A cysteine sits on a strand of the target, among isoleucine and valine side chains and beside a helix bearing leucines and acidic residues. This site belongs to the N-terminal domain of a resolvase from Anaerobium acetethylicum, and the binder is a helical miniprotein of 84 residues. Every structure and binding outcome described here is a computational prediction, not a measurement.

Target sequence: MEEHVRICIYVRSNDRSSKLDTRLEELLEFAKQHSLKVTKCIVEIDEAGDISREGIKQLLRGLCDGEYEMILITSIDTITKCGKEIHSFLETVERYGKSLYSVGDGKKLTINSYSIS

Starting binder sequence: SRERRKRILRDLIEDLEEILKEPPSEEKYKKLQRTALILISQAENLEGDQKKFLEIIFEEPLNPEKMIKAIRKLIKKVEKEIAQ

Predicted complex (target, then binder):
């Protein structure tokens, strides 16, 4: 029985420009190359960077509900640039027993890469 | 806002309509996939149908006739959402 890892692609952009297209193309090509199944895509356009924004709520809700097992992003900056928020986000993903993969970093992002106080 | 989201939806539909007019090519189908994916993500009245659209649009191997038919259905559903 073949199983493909189910993923949500998350992208964020200031506008619907070529930069959004480039990020999405990169993520879709990565998913195709690694036989990942895209079950959801969340695109935020011109949204404030607050970690409690609707797109992040939807992302975490779907992850918690098991709609996908992994979140695929170009870099953590698209989620947030705040180190405290990064740790909290990673902690939540880990608590759900799921994963977060950064194509730009070429690796799975985990809480053990950040200090916790 | 609701009005900003409706404008984004309209713009995406217009882009899809323009891409649909292009002659068949691998590039055309990739543009359709990316633009349709964005449209699906921005629409709020597709619950229950999101998975169906994704499965058809990203089917391997690619089925252009089936993909285009699905995209036209998607456009009509989103047009109904904008009208509300």
């Amino acid at each position: 029985m073949e199983e493909h890892v189910r993923i949500c692609i998350y992208v964020r952009s200031n506008d619907r420009s070529s930069k959004l297209d480039t990020r999405l193309e990169e993520l879709l090509e990565f998913a195709k190359q690694h036989s990942l199944k895209v079950t959801k895509c969340i695109v935020e356009i011109d949204e404030a960077g607050d970690i409690s924004r609707e797109g992040i709520k939807q992302l975490l809700r779907g992850l918690c509900d098991g709609e996908y097992e992994m979140i695929l992003i170009t870099s953590i900056d698209t989620i947030t640039k705040c180190g405290k928020e990064i740790h909290s986000f990673l902690e939540t993903v880990e608590r759900y027993g799921k994963s977060l993969y950064s194509v730009g970093d070429g690796k799975k992002l985990t809480i053990n890469s950040y200090s916790i106080s | 806002s609701r009005e900003r989201r409706k404008r984004i939806l309209r713009d995406l539909i217009e882009d899809l309509e323009e891409i649909l007019k292009e002659p068949p090519s691998e590039e055309k189908y990739k543009k359709l996939q990316r633009t349709a994916l964005i449209l699906i993500s921005q629409a709020e009245n597709l619950e229950g149908d999101q998975k169906k659209f994704l499965e058809i649009i990203f089917e391997e191997p690619l089925n252009p006739e089936k993909m285009i038919k699905a995209i036209r259905k998607l456009i009509k559903k989103v047009e109904k959402e904008i009208a509300q």

## Trial 1: Thr35

The binder's Thr35, on helix 2, only grazes the target's Arg16. What does T35E do?

Predicted binding is reduced, and the starting design stays. Glu35 forms a salt bridge with Arg16 but also comes close to the target's Asp21. Repulsion between these acidic side chains probably outweighs the new attraction.

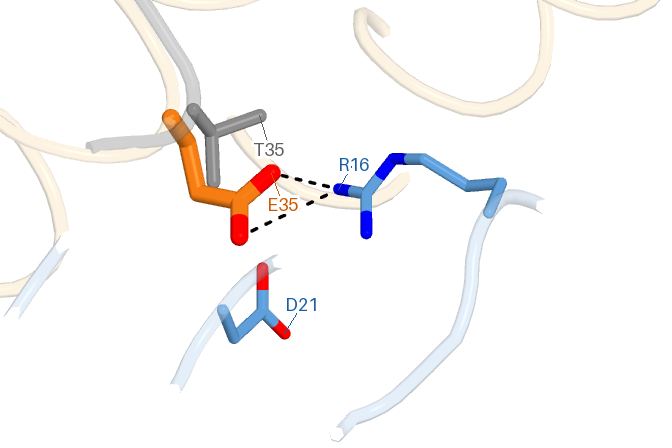
T35E beside the target's Arg16 and Asp21, with the old side chain gray, the new one orange and target residues blue. The close-ups each come from a single predicted structure, whose polar contacts are dashed; the text follows the consensus of the predictions, so the two can differ.

## Trial 2: Lys30 and Arg34

On binder helix 2, Lys30 brushes the target's Glu29, while Arg34 lies against its Glu25 and Leu28. How do K30E and R34K fare together?

The pair is predicted to be very harmful and is dropped. Glu30 makes no lasting target contact. Lys34 lies along Asp21, Leu24 and Glu25, forming a salt bridge with the last. Placing a negative charge near an acidic helix may be costly, as may losing arginine's broad tip, but the effects cannot be separated.

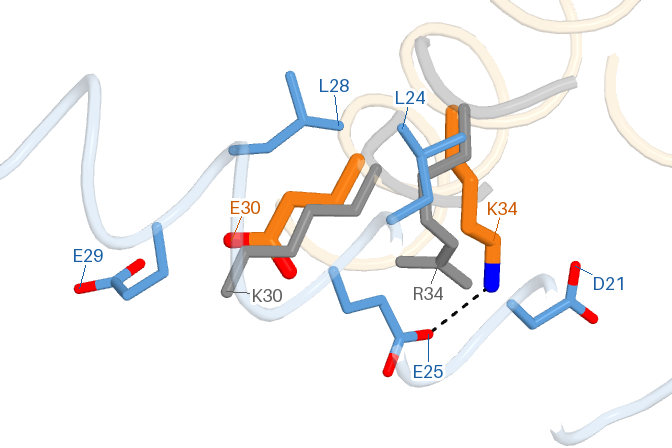
R34K and K30E with the target's Asp21, Leu24, Glu25, Leu28 and Glu29.

## Trial 3: Arg4

Arg4, on binder helix 1, hydrogen-bonds to the backbone of the target's Ile45 and forms a salt bridge with its Glu47. What follows from R4N?

Predicted binding is essentially unchanged, so the starting design is retained. The shorter, neutral Asn4 has no consistent contact with the target. The arginine's interactions seem to contribute little in this design, perhaps because water competes for them.

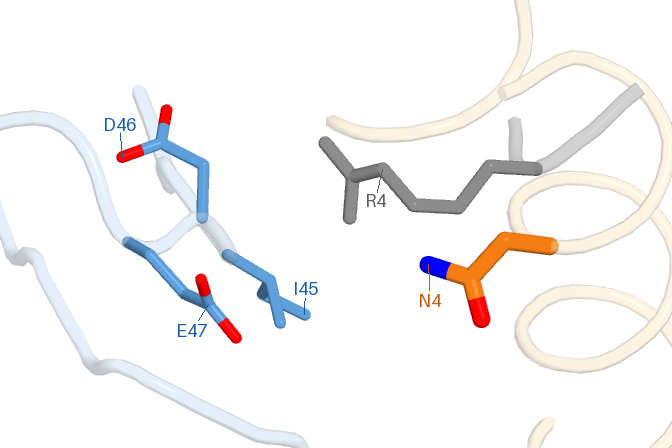
R4N near the target's Ile45, Asp46 and Glu47.

## Trial 4: Ser41

The binder's Ser41, on helix 2, rests against the target's Val43. What is the effect of S41N?

Predicted binding is improved, and this becomes the best design so far. Asn41 hydrogen-bonds to the backbone of the target's Cys41 and Val43 while nestling against its Ile42 and Val43. An amide can both donate and accept hydrogen bonds, which likely suits the exposed backbone of a strand. Elsewhere, the binder's Arg4 gains a hydrogen bond to the backbone of the target's Asn14, and its Phe58 loses touch with the target's Leu28.

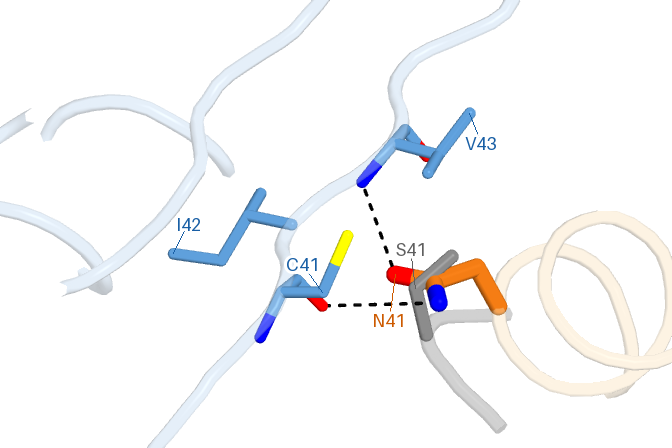
S41N with the target's Cys41, Ile42 and Val43.

## Trial 5: Phe58

In the best design so far, Phe58 on binder helix 3 has no consistent target contact. How does F58Q turn out?

It is predicted to be very harmful and is set aside. Gln58 just skims the target's Val38, and the binder's Leu37 loses its contacts with the target's Leu24 and Cys41. The aromatic ring may support the hydrophobic packing that holds helix 2 in place.

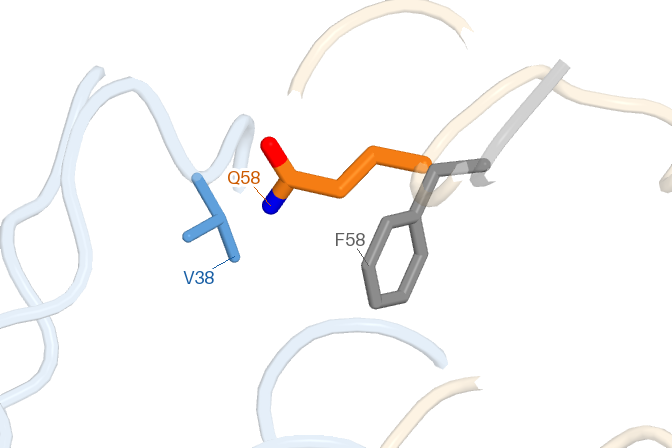
F58Q beside the target's Val38.

## Trial 6: Leu12 and Arg34

Leu12, on binder helix 1, leans on the target's Arg16, and Arg34 on helix 2 now lies against the target's Glu25. What happens with L12E and R34K?

Predicted binding is sharply reduced, and neither mutation is kept. The binder cannot be placed reliably, so its new contacts are unknown. R34K appears in this trial and in trial 2, which casts suspicion on it, but losing the nonpolar surface of Leu12 could also be responsible.

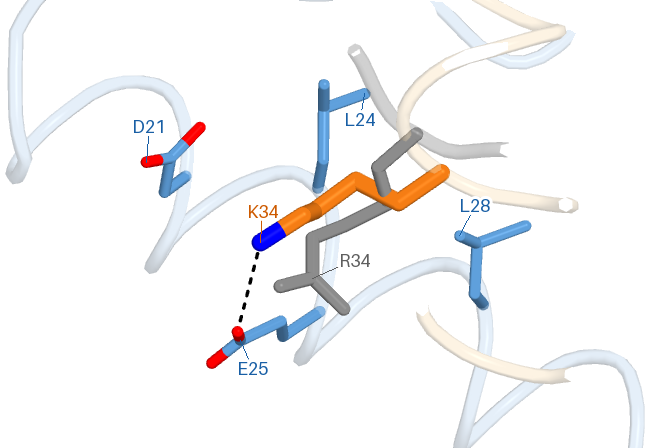
R34K with the target's Asp21, Leu24, Glu25 and Leu28.

## Trial 7: Gln42

The binder's Gln42, on helix 2, hydrogen-bonds to the backbone of the target's Val43 and touches its Ile45. What comes of Q42H?

The mutation is predicted to be strongly harmful, so Gln42 stays. No trustworthy binding arrangement emerges. Histidine can form hydrogen bonds, but its rigid ring probably cannot present a polar group where the flexible glutamine does.

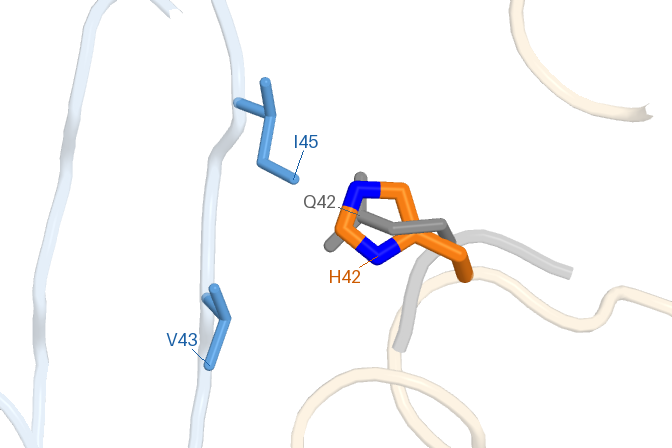
Q42H near the target's Val43 and Ile45.

## Trial 8: Gln42 again

Q42N keeps the binder's amide at this position, where glutamine meets the target's Val43 backbone and Ile45, but shortens the side chain by one carbon. What is the result?

Predicted binding is greatly reduced and the mutation is discarded. The binder's placement is again uncertain. Together with the histidine, this suggests that the position needs glutamine's reach and geometry as well as its ability to hydrogen-bond.

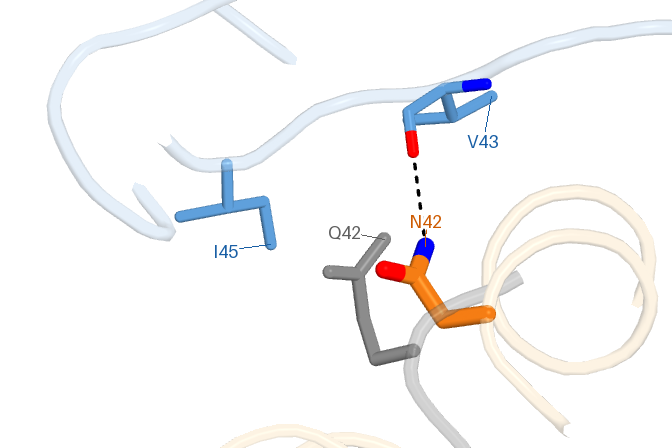
Q42N near the target's Val43 and Ile45.

## Trial 9: Arg4 again

With Asn41 in place, the binder's Arg4 hydrogen-bonds to the backbone of the target's Asn14 and forms a salt bridge with its Asp46. How does R4H fare?

It is predicted to be very harmful and is not adopted. His4 touches and hydrogen-bonds to Asp46, but the salt bridge and the link to Asn14 are gone. Since R4N is predicted to be harmless in the starting design, positive charge alone is an incomplete explanation. The arginine may matter more with its new partners, or the ring may fit poorly.

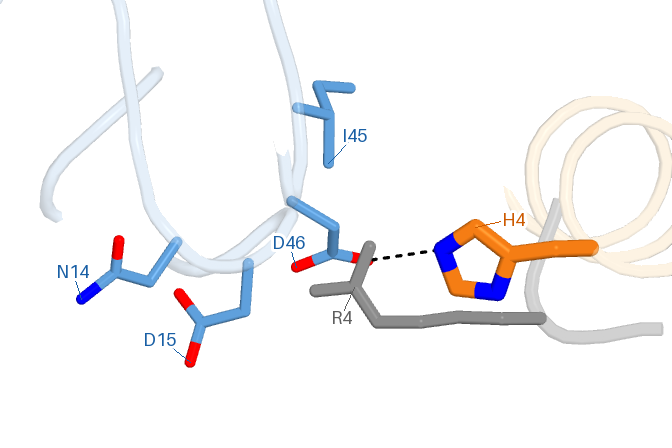
R4H with the target's Asn14, Asp15, Ile45 and Asp46.

## Trial 10: Arg72 and Leu74

Arg72 and Leu74 lie on binder helix 4, and neither keeps up any contact with the target. What do R72K and L74I do together?

Predicted binding is greatly improved, and both join S41N in the best design so far. The new residues also stay clear of the target. Elsewhere, the binder's Lys30 gains a salt bridge with the target's Glu29, its Gln33 a hydrogen bond to Lys32, and its Gln50 a hydrogen bond to the Cys41 backbone. Binder Arg4 loses its bond to Asn14, and binder Leu37 its contact with Leu24.

A subtle shift in how the helices sit could account for this, but direct contacts do not explain it, and neither mutation can be credited alone.

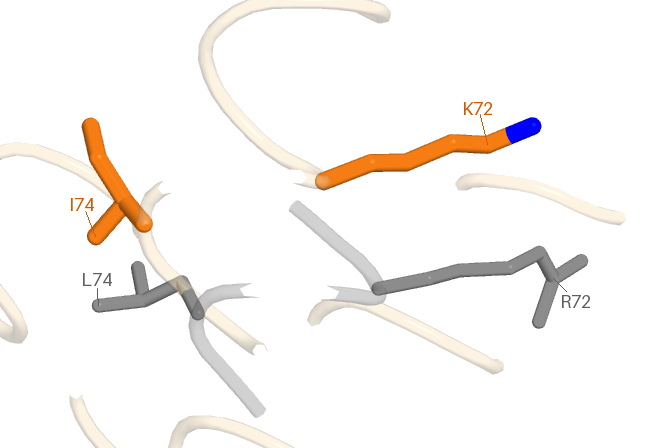
R72K and L74I, with no target residue close enough to be drawn.

## Trial 11: Asp15 and Asn41

Asp15, on binder helix 1, forms a salt bridge with the target's Arg16, and binder Asn41 bonds to the backbone of the target's Cys41 and Val43. What is the effect of D15Y with N41M?

The combination is predicted to be severely harmful and is dropped. It yields no dependable model of the complex. Tyrosine lacks the charge for the salt bridge and methionine lacks the amide for the backbone bonds, so either loss could be the cause.

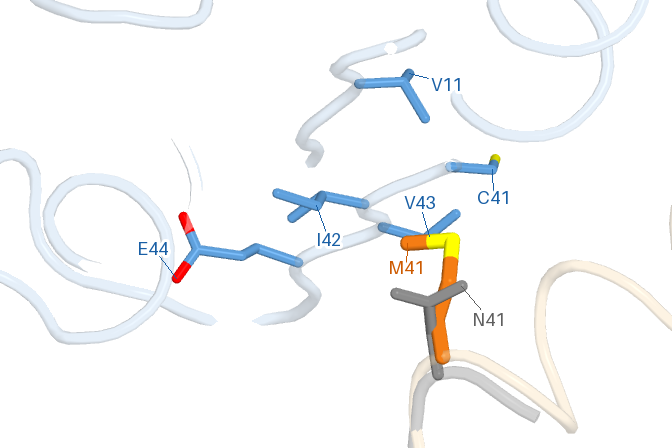
N41M, laid onto the earlier design's pose, with the target's Val11, Cys41, Ile42, Val43 and Glu44.

## Trial 12: Asp11 and Leu62

Asp11, on binder helix 1, lightly touches the target's Arg16, while Leu62 sits in a binder loop without lasting target contact. How do D11E and L62Y turn out?

They are predicted to be harmless, with no real gain, and are not carried forward. Neither Glu11 nor Tyr62 engages the target consistently. Both positions probably lie outside the part of the interface that matters most.

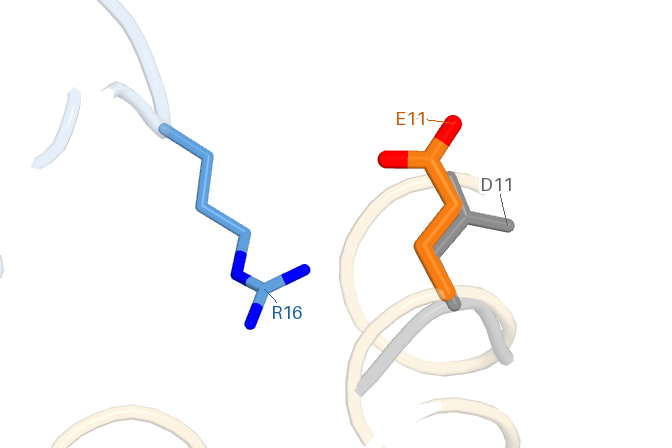
D11E near the target's Arg16.

## Trial 13: Asn41 and Leu54

The binder's Asn41 bonds to the target strand at Cys41 and Val43, and Leu54 on helix 3 rests on the target's Val38 and Lys40. What follows from N41L and L54G?

Predicted binding is much reduced, so both are rejected. The binder settles into no reliable position. Leucine is close to asparagine in size, but its side chain cannot hydrogen-bond, while glycine removes a hydrophobic contact and tends to destabilize helices. Either or both may be at fault.

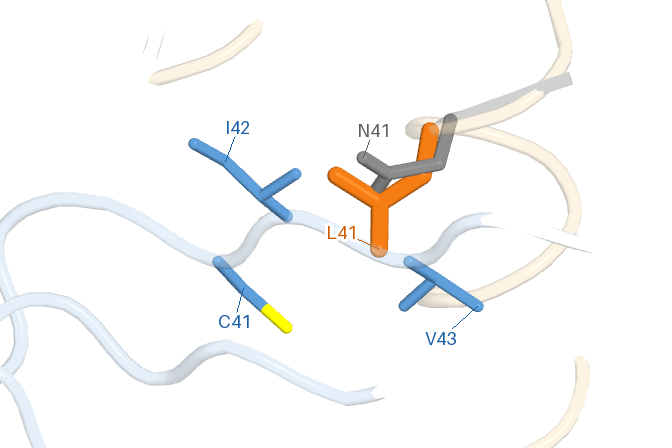
N41L, laid onto the earlier design's pose, with the target's Cys41, Ile42 and Val43.

## Trial 14: Asn41

Binder Asn41 combines backbone bonds to the target's Cys41 and Val43 with close contact against its Ile42 and Val43. What does N41M do by itself?

It is predicted to be very harmful, and Asn41 stays. Met41 still touches Val43 but makes no backbone bonds. The binder's Leu37 regains the target's Leu24, yet the polar links from binder Lys30, Gln33 and Gln50 disappear. The asparagine appears to anchor the wider interface, and its replacement could be enough to explain trial 11.

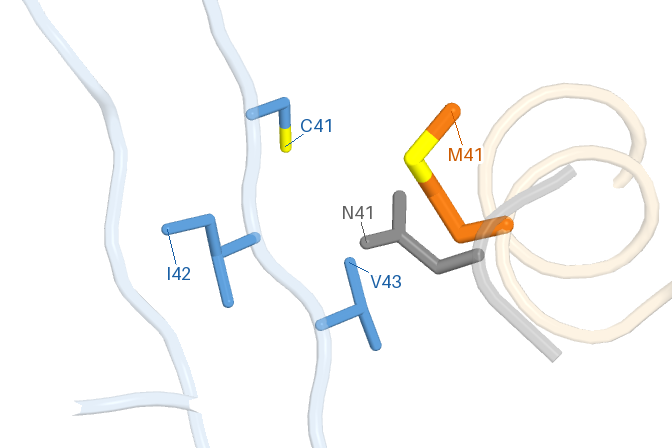
N41M with the target's Cys41, Ile42 and Val43.

## Trial 15: Leu37 and Gln50

Leu37, on binder helix 2, fits against the target's Leu28 and Cys41. Gln50, on helix 3, touches that cysteine and hydrogen-bonds to its backbone. How do L37F and Q50L fare?

Predicted binding is steeply reduced and the pair is discarded. With no reliable placement, the new contacts cannot be read. Phenylalanine may crowd the space that leucine fills, and Leu50 cannot make the glutamine's hydrogen bond, but their shares of the loss are unknown.

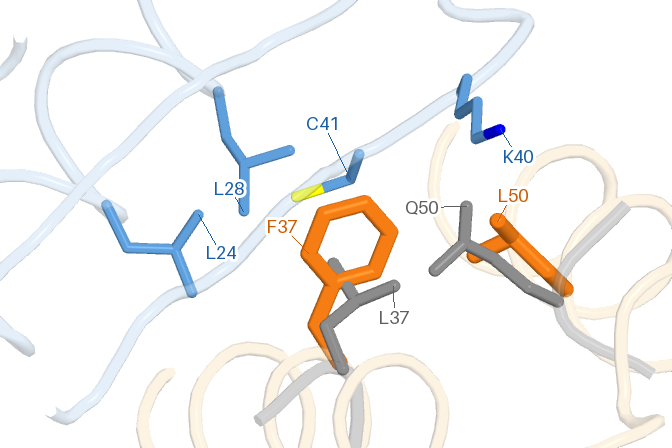
L37F and Q50L with the target's Leu24, Leu28, Lys40 and Cys41.

## Trial 16: Ile38

The binder's Ile38, on helix 2, sits among the target's Leu20, Leu24 and Val43. What comes of I38L?

This mutation is predicted to be highly harmful, so Ile38 remains. The modelled complex is too uncertain to show new contacts. Leucine has the same atoms as isoleucine but branches farther from the backbone, which suggests that this hydrophobic patch is selective about shape.

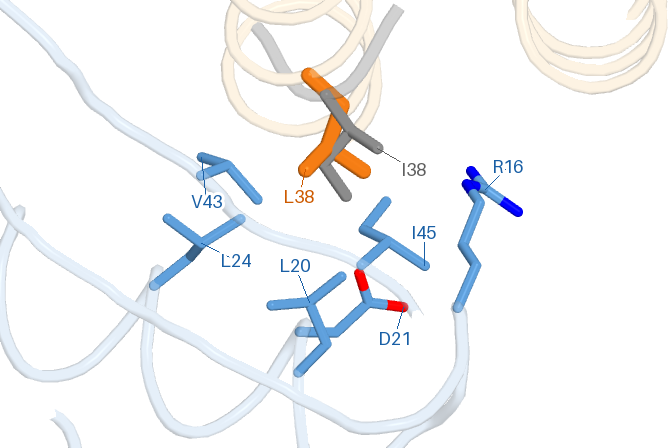
I38L with the target's Arg16, Leu20, Asp21, Leu24, Val43 and Ile45.

## Trial 17: Ile8 and Asn41

Ile8, on binder helix 1, makes only glancing contact with the target's Ile45, while binder Asn41 bonds to the backbone of the target's Cys41 and Val43. What happens with I8Y and N41M?

Predicted binding is greatly reduced, and neither mutation is kept. No dependable arrangement is found. N41M alone is already predicted to be very harmful, so little can be learned about Tyr8, except that it does not compensate.

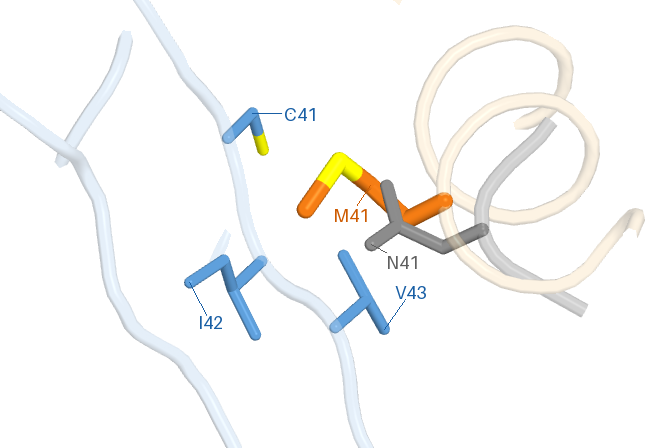
N41M, laid onto the earlier design's pose, with the target's Cys41, Ile42 and Val43.

## What this target wants

The best design overall comes from trial 10 and carries S41N, R72K and L74I. Its predicted binding is greatly improved over the start, and its interface is modelled with confidence.

Final binder sequence: SRERRKRILRDLIEDLEEILKEPPSEEKYKKLQRTALILINQAENLEGDQKKFLEIIFEEPLNPEKMIKAIKKIIKKVEKEIAQ

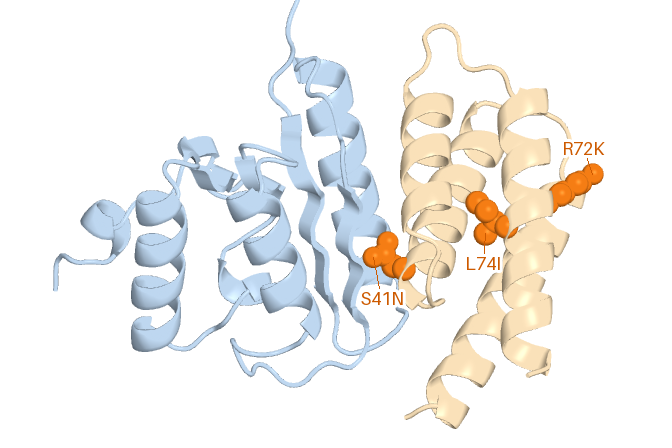
The whole final complex, with the target pale blue, the binder pale orange and the side chains that differ from the start as orange spheres.

The predictions favor amides that reach the backbone of the target's strand at Cys41 and Val43. The binder's Asn41 and Gln42 have the clearest support, with Gln50 adding to the same network.

Around these, the models favor well-fitted hydrophobic side chains. Binder Ile38 meets the target's Leu20, Leu24 and Val43, and Leu37 meets Leu28 and Cys41. Leu54 covers the target's Val38 and Lys40, while Phe58 in the final design lies against Leu28, Ala31, Lys32 and Val38.

Complementary polar groups complete the modelled interface: binder Lys30 and Arg34 face the target's Glu29 and Glu25, Gln33 meets Lys32, and Asp15, alongside Leu12, meets Arg16. Support for these, as for Leu37, Gln50 and Leu54, rests on contacts and paired mutations only. Lys72 and Ile74 are favored as a pair despite lying away from the target.

The predictions argue against a nonpolar residue at binder position 41, a shorter or ringed one at 42, leucine at 38, glutamine at 58, histidine at 4, and an acidic side chain at 35, close to the target's Asp21.